# Fitting a minibinder to proteasome assembly chaperone 3

A loop tyrosine stands out on proteasome assembly chaperone 3 from Chlamydomonadales, set between a pair of aspartates and a patch of nonpolar strand residues. A 66-residue minibinder is modelled against this site, meeting it mainly through its first and second helices.

Target sequence: MDLSLGFPVKTKLYSRSICGTPTDFSFSAYDDHLLLIITQLGTSGTVIAASTDTAFNSSTPTYSTSVLMGKRDEPLLTICARRIMEAAGQAGCMRPMIICLGLRSHTPDALREVCTAVGEDNLWS

Starting binder: SRRERRRQVRQILRFARIALGDGDVDDESLRKFIRIIRRLARNAFGDEEVREIMREVRRMVREARQ

This is the structural model for those sequences.
Amino acid sequence: MDLSLGFPVKTKLYSRSICGTPTDFSFSAYDDHLLLIITQLGTSGTVIAASTDTAFNSSTPTYSTSVLMGKRDEPLLTICARRIMEAAGQAGCMRPMIICLGLRSHTPDALREVCTAVGEDNLWS
Amino acid sequence: SRRERRRQVRQILRFARIALGDGDVDDESLRKFIRIIRRLARNAFGDEEVREIMREVRRMVREARQ
Repeated sequence: MDLSLGFPVKTKLYSRSICGTPTDFSFSAYDDHLLLIITQLGTSGTVIAASTDTAFNSSTPTYSTSVLMGKRDEPLLTICARRIMEAAGQAGCMRPMIICLGLRSHTPDALREVCTAVGEDNLWS
Repeated sequence: SRRERRRQVRQILRFARIALGDGDVDDESLRKFIRIIRRLARNAFGDEEVREIMREVRRMVREARQ
């Protein structure tokens, strides 16, 4: 019997360049939540909760987001978080996610690259 | 293993540090933040580690807001 089945959290840590800036990715898969931290050196992060909901009588899931902490007037962050949650849902992972996003500049190009990188890395499988 | 567990504790504390930033947050956001950290810690650790994590998080908050 492997007694660590309930303790070790699956974690993936790595860095890649986002619009030319080194960016740290940290993914942790808990039993009832996913935690995704994406930050660049010297940044603080906006914390966003993302979840999937499938309405009764509907096969199409909806994805909701809520800013828990940080800047609330940056809709690009919310859009990025929603796309990340959608990618996880399409891969079959329906656990809600806490996403911490902190880039030096939250430009459309940078956030688009983040979403692409997360999808290519398939962190949830 | 003990080393992997300590690495996971450091990751939660790293998340706490990044999310708290310079401590310029309102009380409601801070309460939600504290609840999230506790939930993540309880999901991964026993009571002793959870108490240790929450002690360190409260210290971070006090220092950031002074």

All structures and binding effects here are computed, and only experiments could confirm them. Mutations are always in the binder, and each design is made from, and compared with, the best design so far.

## Around the target's Tyr30 and Phe7

What happens on mutating alanine 44 to leucine, where helix 2 rests against the target's Tyr30? The mutation is expected to reduce affinity and is dropped. No reliable binding arrangement emerges, perhaps because there is little room for a larger side chain.

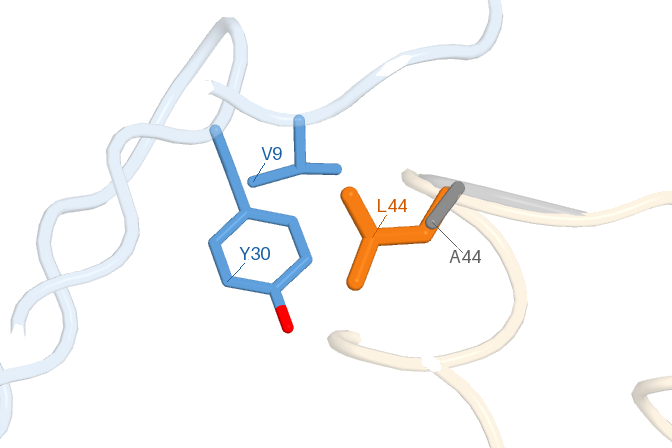
Alanine 44 to leucine is overlaid on the earlier pose, with the old side chain gray, the new one orange, and target Val9 and Tyr30 blue. In every panel, a dashed line is a polar contact in that particular model; the text counts only contacts that most of the models share.

In helix 1, Gln8 touches the target's Val9 and hydrogen-bonds to its backbone, while Asp22 has no steady partner. What follows from glutamine 8 to serine with aspartate 22 to serine? The predicted effect is strongly positive, and both are kept. Ser8 and the binder's Arg5 now meet target Phe7, and Ser22 grazes target Ser44, Gly45, Met69 and Gly70. Smaller side chains may let the helix settle better, though neither mutation can be credited alone.

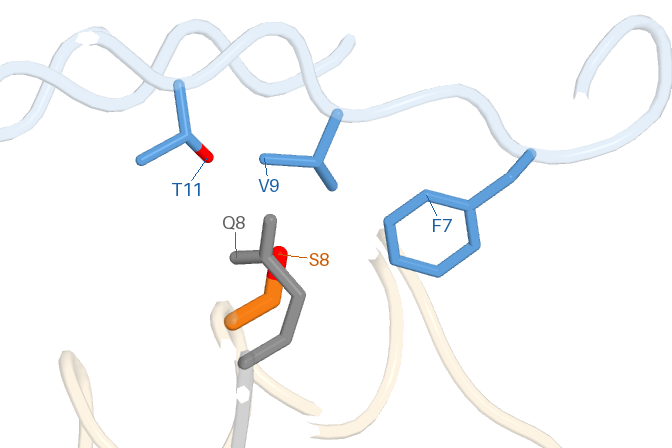
Glutamine 8 to serine is shown with target Phe7, Val9 and Thr11.

Binder Arg5 and Ser8 lie against target Phe7, and Ala19 brushes target Gly45, Val47 and Met69. How do arginine 5 to valine, serine 8 to methionine and alanine 19 to serine fare together? They are predicted to impair binding severely and are discarded. The binder has no dependable placement; renewed bulk at position 8 is one possible cause.

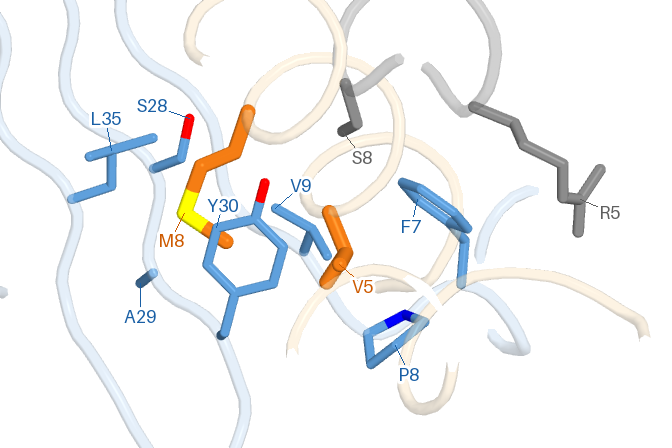
Serine 8 to methionine and arginine 5 to valine are overlaid on the earlier pose near target Phe7, Val9 and Tyr30.

Binder Glu4 hydrogen-bonds to target Ser4 and touches Phe7, Arg7 meets target Thr11 and Leu13, and Gly21 skims target Ser44. What about glutamate 4 to leucine, arginine 7 to asparagine and glycine 21 to tyrosine? This design is expected to reduce affinity greatly and is set aside. Without a trustworthy complex, the cause cannot be traced to any one mutation.

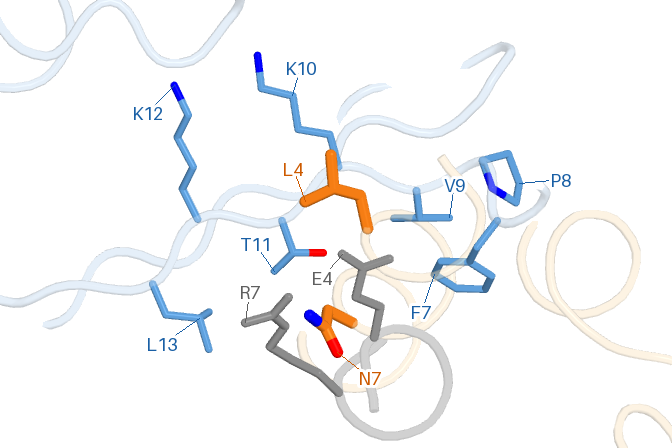
Glutamate 4 to leucine and arginine 7 to asparagine are overlaid on the earlier pose near target Phe7, Thr11 and Leu13.

Does serine 1 to aspartate matter, at a binder tip lightly touching target Ser4 and Phe7? It is predicted to be harmful, so serine stays. Asp1 finds no steady partner, binder Arg5 leaves target Phe7, and binder Phe15 leaves target Ile37. The added charge may alter how the start of helix 1 sits.

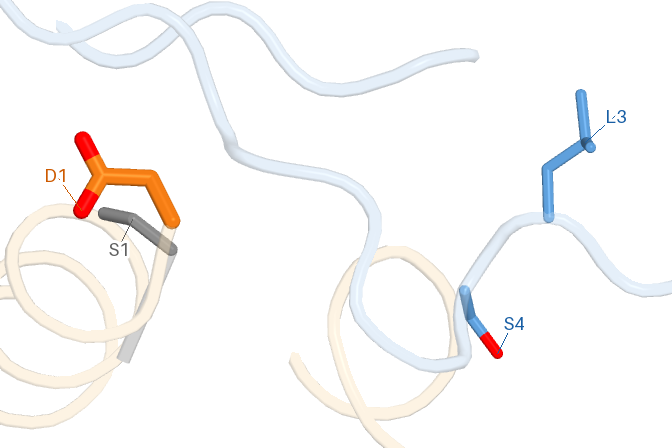
Serine 1 to aspartate appears beside target Leu3 and Ser4.

## The central strands and the acidic loop

Ile18, in helix 1, contacts target Thr39, Ser44 and Cys100 and shares a backbone hydrogen bond with Gly45. What does isoleucine 18 to leucine do? It is expected to enhance affinity greatly and is carried forward. Leu18 retains these partners except Ser44, while binder Phe15 loses target Ile37. The contacts do not explain the gain, but leucine branches farther from the backbone and generally suits helices better.

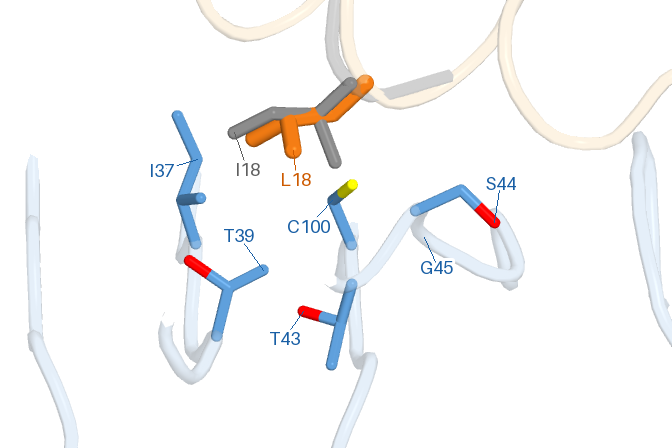
Isoleucine 18 to leucine is shown among target Thr39, Ser44, Gly45 and Cys100.

Asn43, in helix 2, touches target Tyr30 and Asp31, and hydrogen-bonds to Asp32 and the backbone of Asp31. How does asparagine 43 to glutamine compare? It is predicted to improve binding and is kept. Gln43 no longer nestles against Asp31 but adds a hydrogen bond to the backbone of Asp32. Its extra carbon probably helps the amide reach into this target loop.

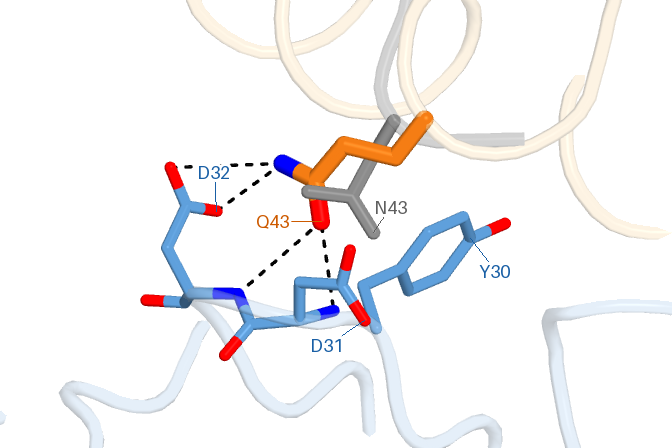
Asparagine 43 to glutamine faces target Tyr30, Asp31 and Asp32.

What comes of phenylalanine 15 to tryptophan, where helix 1 covers target Leu35, Val47, Ile98 and Cys100? The predicted effect is strongly negative, and the mutation is rejected. No convincing complex forms in the model. Although tryptophan is largely nonpolar, its double ring is probably too big for this space.

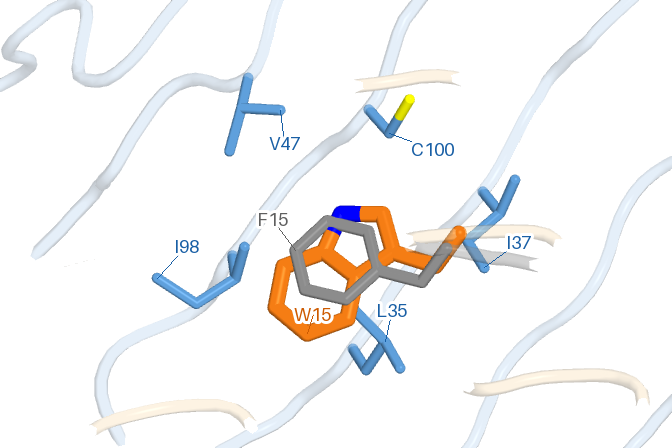
Phenylalanine 15 to tryptophan is drawn with target Leu35, Ile37, Val47, Ile98 and Cys100.

Binder Ala19 rests on target Met69. What if its methyl group is removed, by alanine 19 to glycine? This is predicted to be harmless but brings no clear gain, so alanine stays. Gly19 only grazes target Gly45, Val47 and Met69. Binder Leu30 picks up Met69, while Glu4 and Ser8 lose target Phe7 and Gln11 loses target Leu13, so gains and losses may cancel.

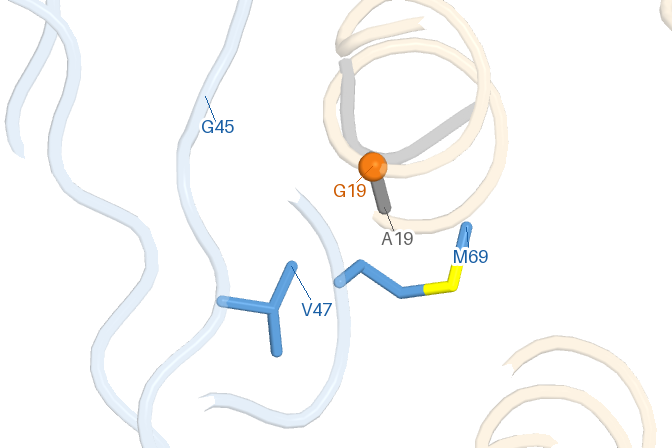
Alanine 19 to glycine appears with target Gly45, Val47 and Met69.

## The flanks of the nonpolar patch

Binder Glu4 touches target Phe7, and Arg7 touches target Leu13. How does a design with glutamate 4 to methionine and arginine 7 to histidine perform? It is expected to reduce affinity and is not kept. Met4 has no stable contact, and His7 scarcely reaches Leu13. This end of helix 1 may loosen, though the two effects cannot be separated.

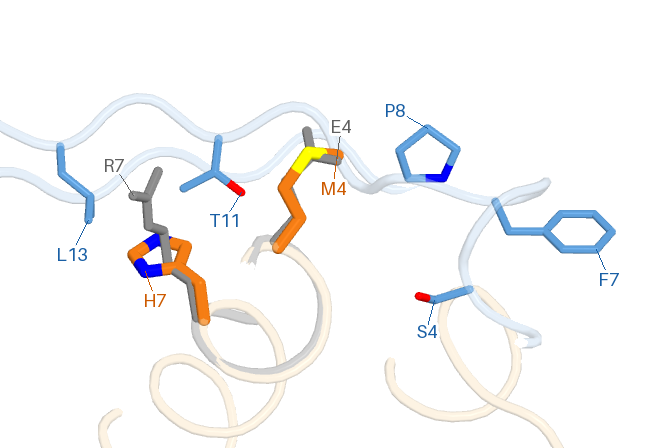
Arginine 7 to histidine and glutamate 4 to methionine are shown near target Phe7, Thr11 and Leu13.

What is the effect of leucine 40 to tyrosine, where helix 2 meets target Tyr30 and His33? It is predicted to be very harmful, and leucine remains. Tyr40 keeps both partners and adds target Leu35 and Ile98, but binder Gln43 loses its bond to the backbone of target Asp32. The ring may push helix 2 out of position, so more contact need not mean a better fit.

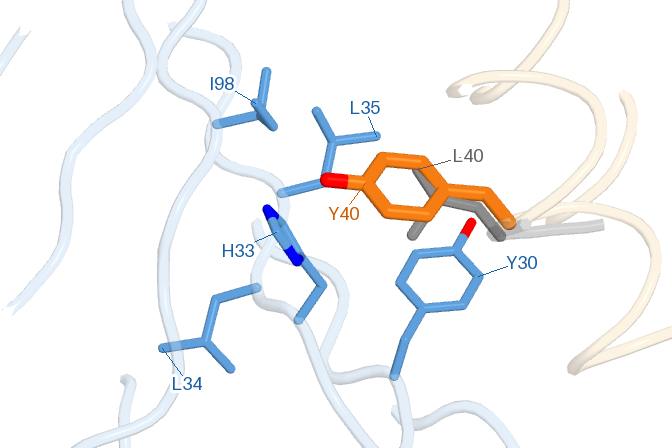
Leucine 40 to tyrosine is drawn among target Tyr30, His33, Leu35 and Ile98.

Binder Arg5 leans on target Phe7. What does arginine 5 to alanine do? It is predicted to impair binding sharply and is dropped. The binder shifts: Ala5 touches target Val9 and hydrogen-bonds through its backbone to Tyr30, while binder Glu4 and Ser8 leave Phe7. The long arginine may help hold helix 1 in register.

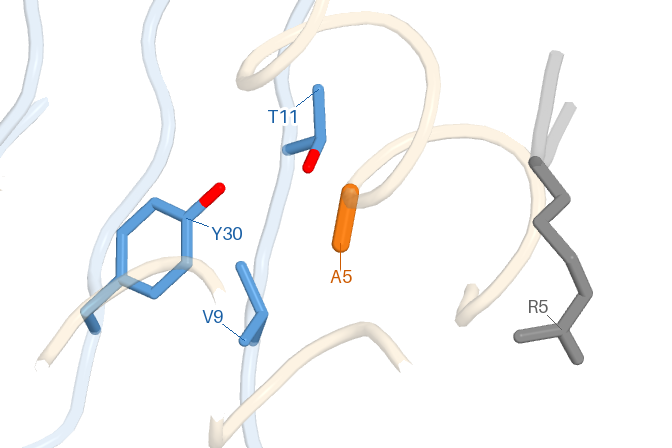
Arginine 5 to alanine is shown with target Val9, Thr11 and Tyr30, the old binder overlaid on the new pose.

Binder Arg14 hydrogen-bonds to target Thr39, Lys32 skims target Leu68, and Ile36 contacts target Leu68 and Ile98. What results from arginine 14 to leucine, lysine 32 to tryptophan and isoleucine 36 to tryptophan? The predicted effect is large and negative, so none is kept. Leu14 meets target Ile37, Trp32 covers target Leu68 and Met69, and Trp36 reaches target His33 and Ile98. The Thr39 bond disappears, as does one between binder Ser29 and target Arg72, suggesting that nonpolar bulk is a poor trade for these polar links.

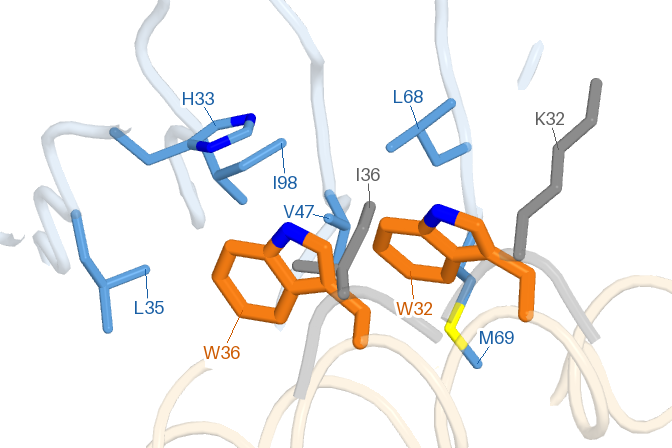
Isoleucine 36 to tryptophan and lysine 32 to tryptophan appear with target His33, Leu68, Met69 and Ile98.

With binder Glu4 on target Phe7, Lys32 near target Leu68, and Leu40 against target Tyr30 and His33, what follows from glutamate 4 to asparagine, lysine 32 to glutamate and leucine 40 to isoleucine? The combination is expected to reduce affinity substantially and is discarded. Asn4 loses Phe7, Glu32 still only brushes Leu68, and Ile40 holds Tyr30 alone. Isoleucine's shape may fit less well, although the other mutations could contribute.

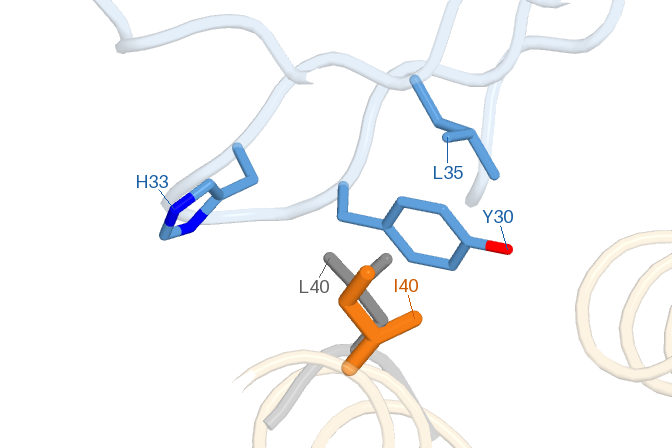
Leucine 40 to isoleucine is shown beside target Tyr30, His33 and Leu35.

Arg39, in helix 2, lies against target Asp32 and forms a salt bridge with it. How does arginine 39 to leucine fare? It is predicted to impair binding, so arginine stays. Leu39 touches target His33 instead, and binder Gln43 loses its bond to the Asp32 side chain. The acidic loop probably favors a positive partner.

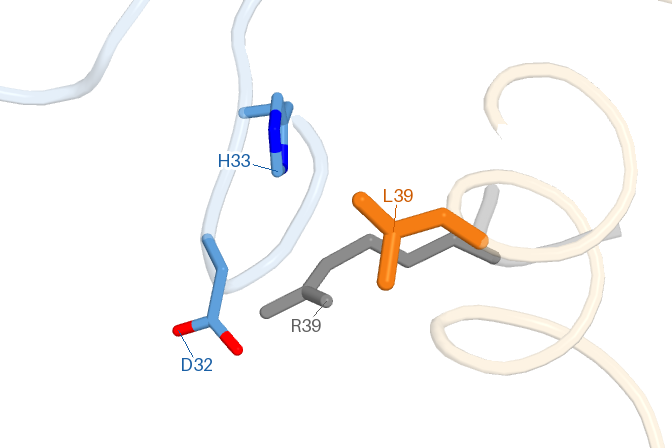
Arginine 39 to leucine is drawn with target Asp32 and His33.

## The helix faces that meet the target

Binder Glu4 and Arg5 touch target Phe7, while Leu18 rests on target Thr39 and Cys100 and bonds to the Gly45 backbone. What about glutamate 4 to arginine, arginine 5 to tyrosine and leucine 18 to alanine? Together they are predicted to be very harmful and are dropped. Arg4 and Tyr5 have no lasting partners, and Ala18 keeps only the backbone bond. Lost packing at both ends of helix 1 is a plausible cause.

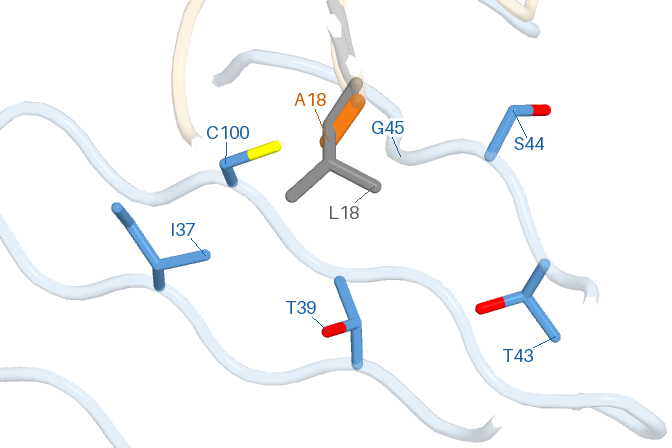
Leucine 18 to alanine appears with target Thr39, Gly45 and Cys100.

Binder Phe15 covers target Leu35, Val47, Ile98 and Cys100, and Ala44 now lightly touches target Phe7, Pro8 and Val9. What happens with phenylalanine 15 to methionine and alanine 44 to phenylalanine? The predicted effect is strongly negative, and neither is retained. The binder cannot be placed reliably. That also happens with leucine at 44, which suggests crowding there, but methionine may share the blame.

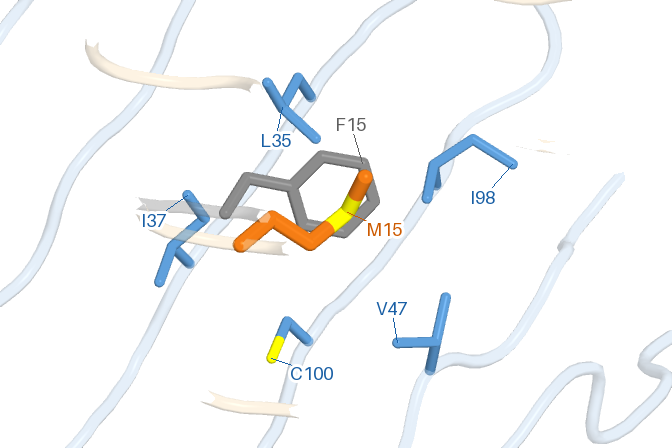
Phenylalanine 15 to methionine is shown among target Leu35, Val47, Ile98 and Cys100.

Binder Ile12 grazes target Tyr30, Phe15 occupies the nonpolar patch, and Gly21 skims target Ser44. How do isoleucine 12 to leucine, phenylalanine 15 to leucine and glycine 21 to alanine compare? They are predicted to be helpful as a set, and all are carried forward. Leu12 brushes target Tyr30 and Leu35, Leu15 contacts target Leu35, Val47 and Cys100, and Ala21 settles on target Ser44, while binder Glu4, Arg5 and Ser8 leave target Phe7. Each new residue favors helices, so a steadier helix 1 may contribute, though no single mutation can be credited.

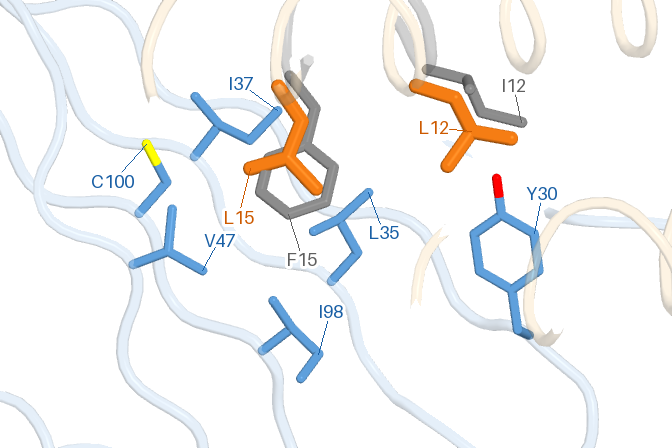
Phenylalanine 15 to leucine and isoleucine 12 to leucine are drawn with target Tyr30, Leu35, Val47 and Cys100.

Binder Leu40 sits against target Tyr30 and His33. What does leucine 40 to arginine do? It is expected to reduce affinity greatly and is rejected. No credible bound arrangement is found. Despite the nearby target aspartates, a long charged side chain probably fits poorly against these rings.

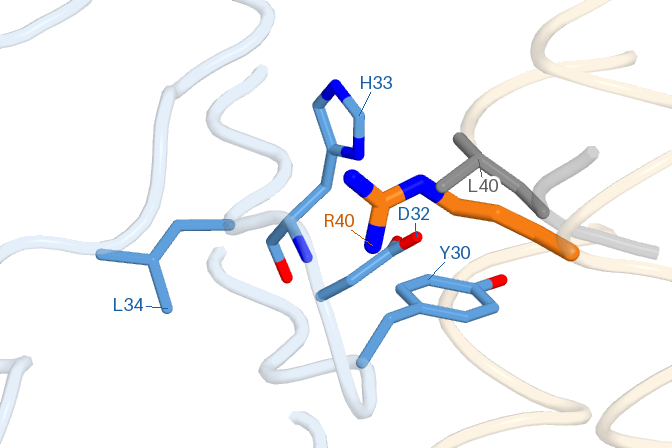
Leucine 40 to arginine is overlaid on the earlier pose near target Tyr30, Asp32 and His33.

## The whole interface

The best design overall carries Ser8, Leu12, Leu15, Leu18, Ala21, Ser22 and Gln43. Together these mutations are predicted to improve binding greatly over the start, and the interface is modelled with confidence.

Final binder: SRRERRRSVRQLLRLARLALASGDVDDESLRKFIRIIRRLARQAFGDEEVREIMREVRRMVREARQ

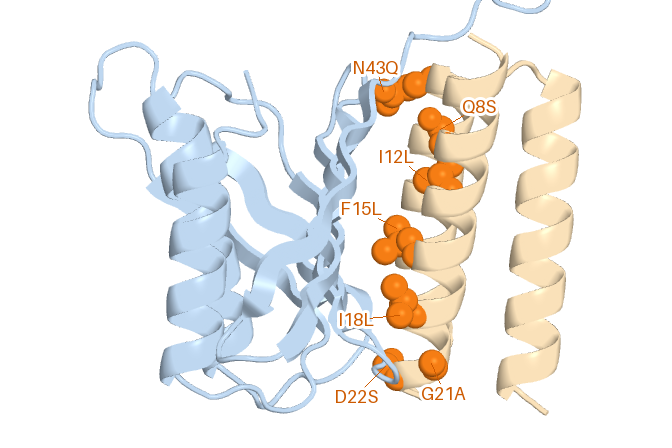
The final complex shows the target in pale blue and the binder in pale orange, with side chains that differ from the start as orange spheres.

The predictions favor medium-sized nonpolar side chains at the center: binder Leu15 on target Leu35, Val47 and Cys100, Leu18 on target Thr39, Ser44 and Cys100, and Leu40 against target Tyr30 and His33. The binder's Ala19, Leu30 and Phe33 gather around target Met69, and its Ile36 covers target Ile98.

Around this core, they favor polar partners, especially arginine at binder position 39 and glutamine at 43 for the target's acidic loop. In the model, binder Arg14 also bonds to target Thr39, and binder Asp24 and Ser29 engage target Arg72, though none of these is tested alone. Serines at binder positions 8 and 22 are favored as a pair, and Arg5 appears worth keeping even though its contact with target Phe7 does not persist.

The predictions argue against tryptophan at binder position 15, tyrosine or arginine at 40, added bulk at 44, aspartate at 1, and trading the polar links at the rim for nonpolar contact.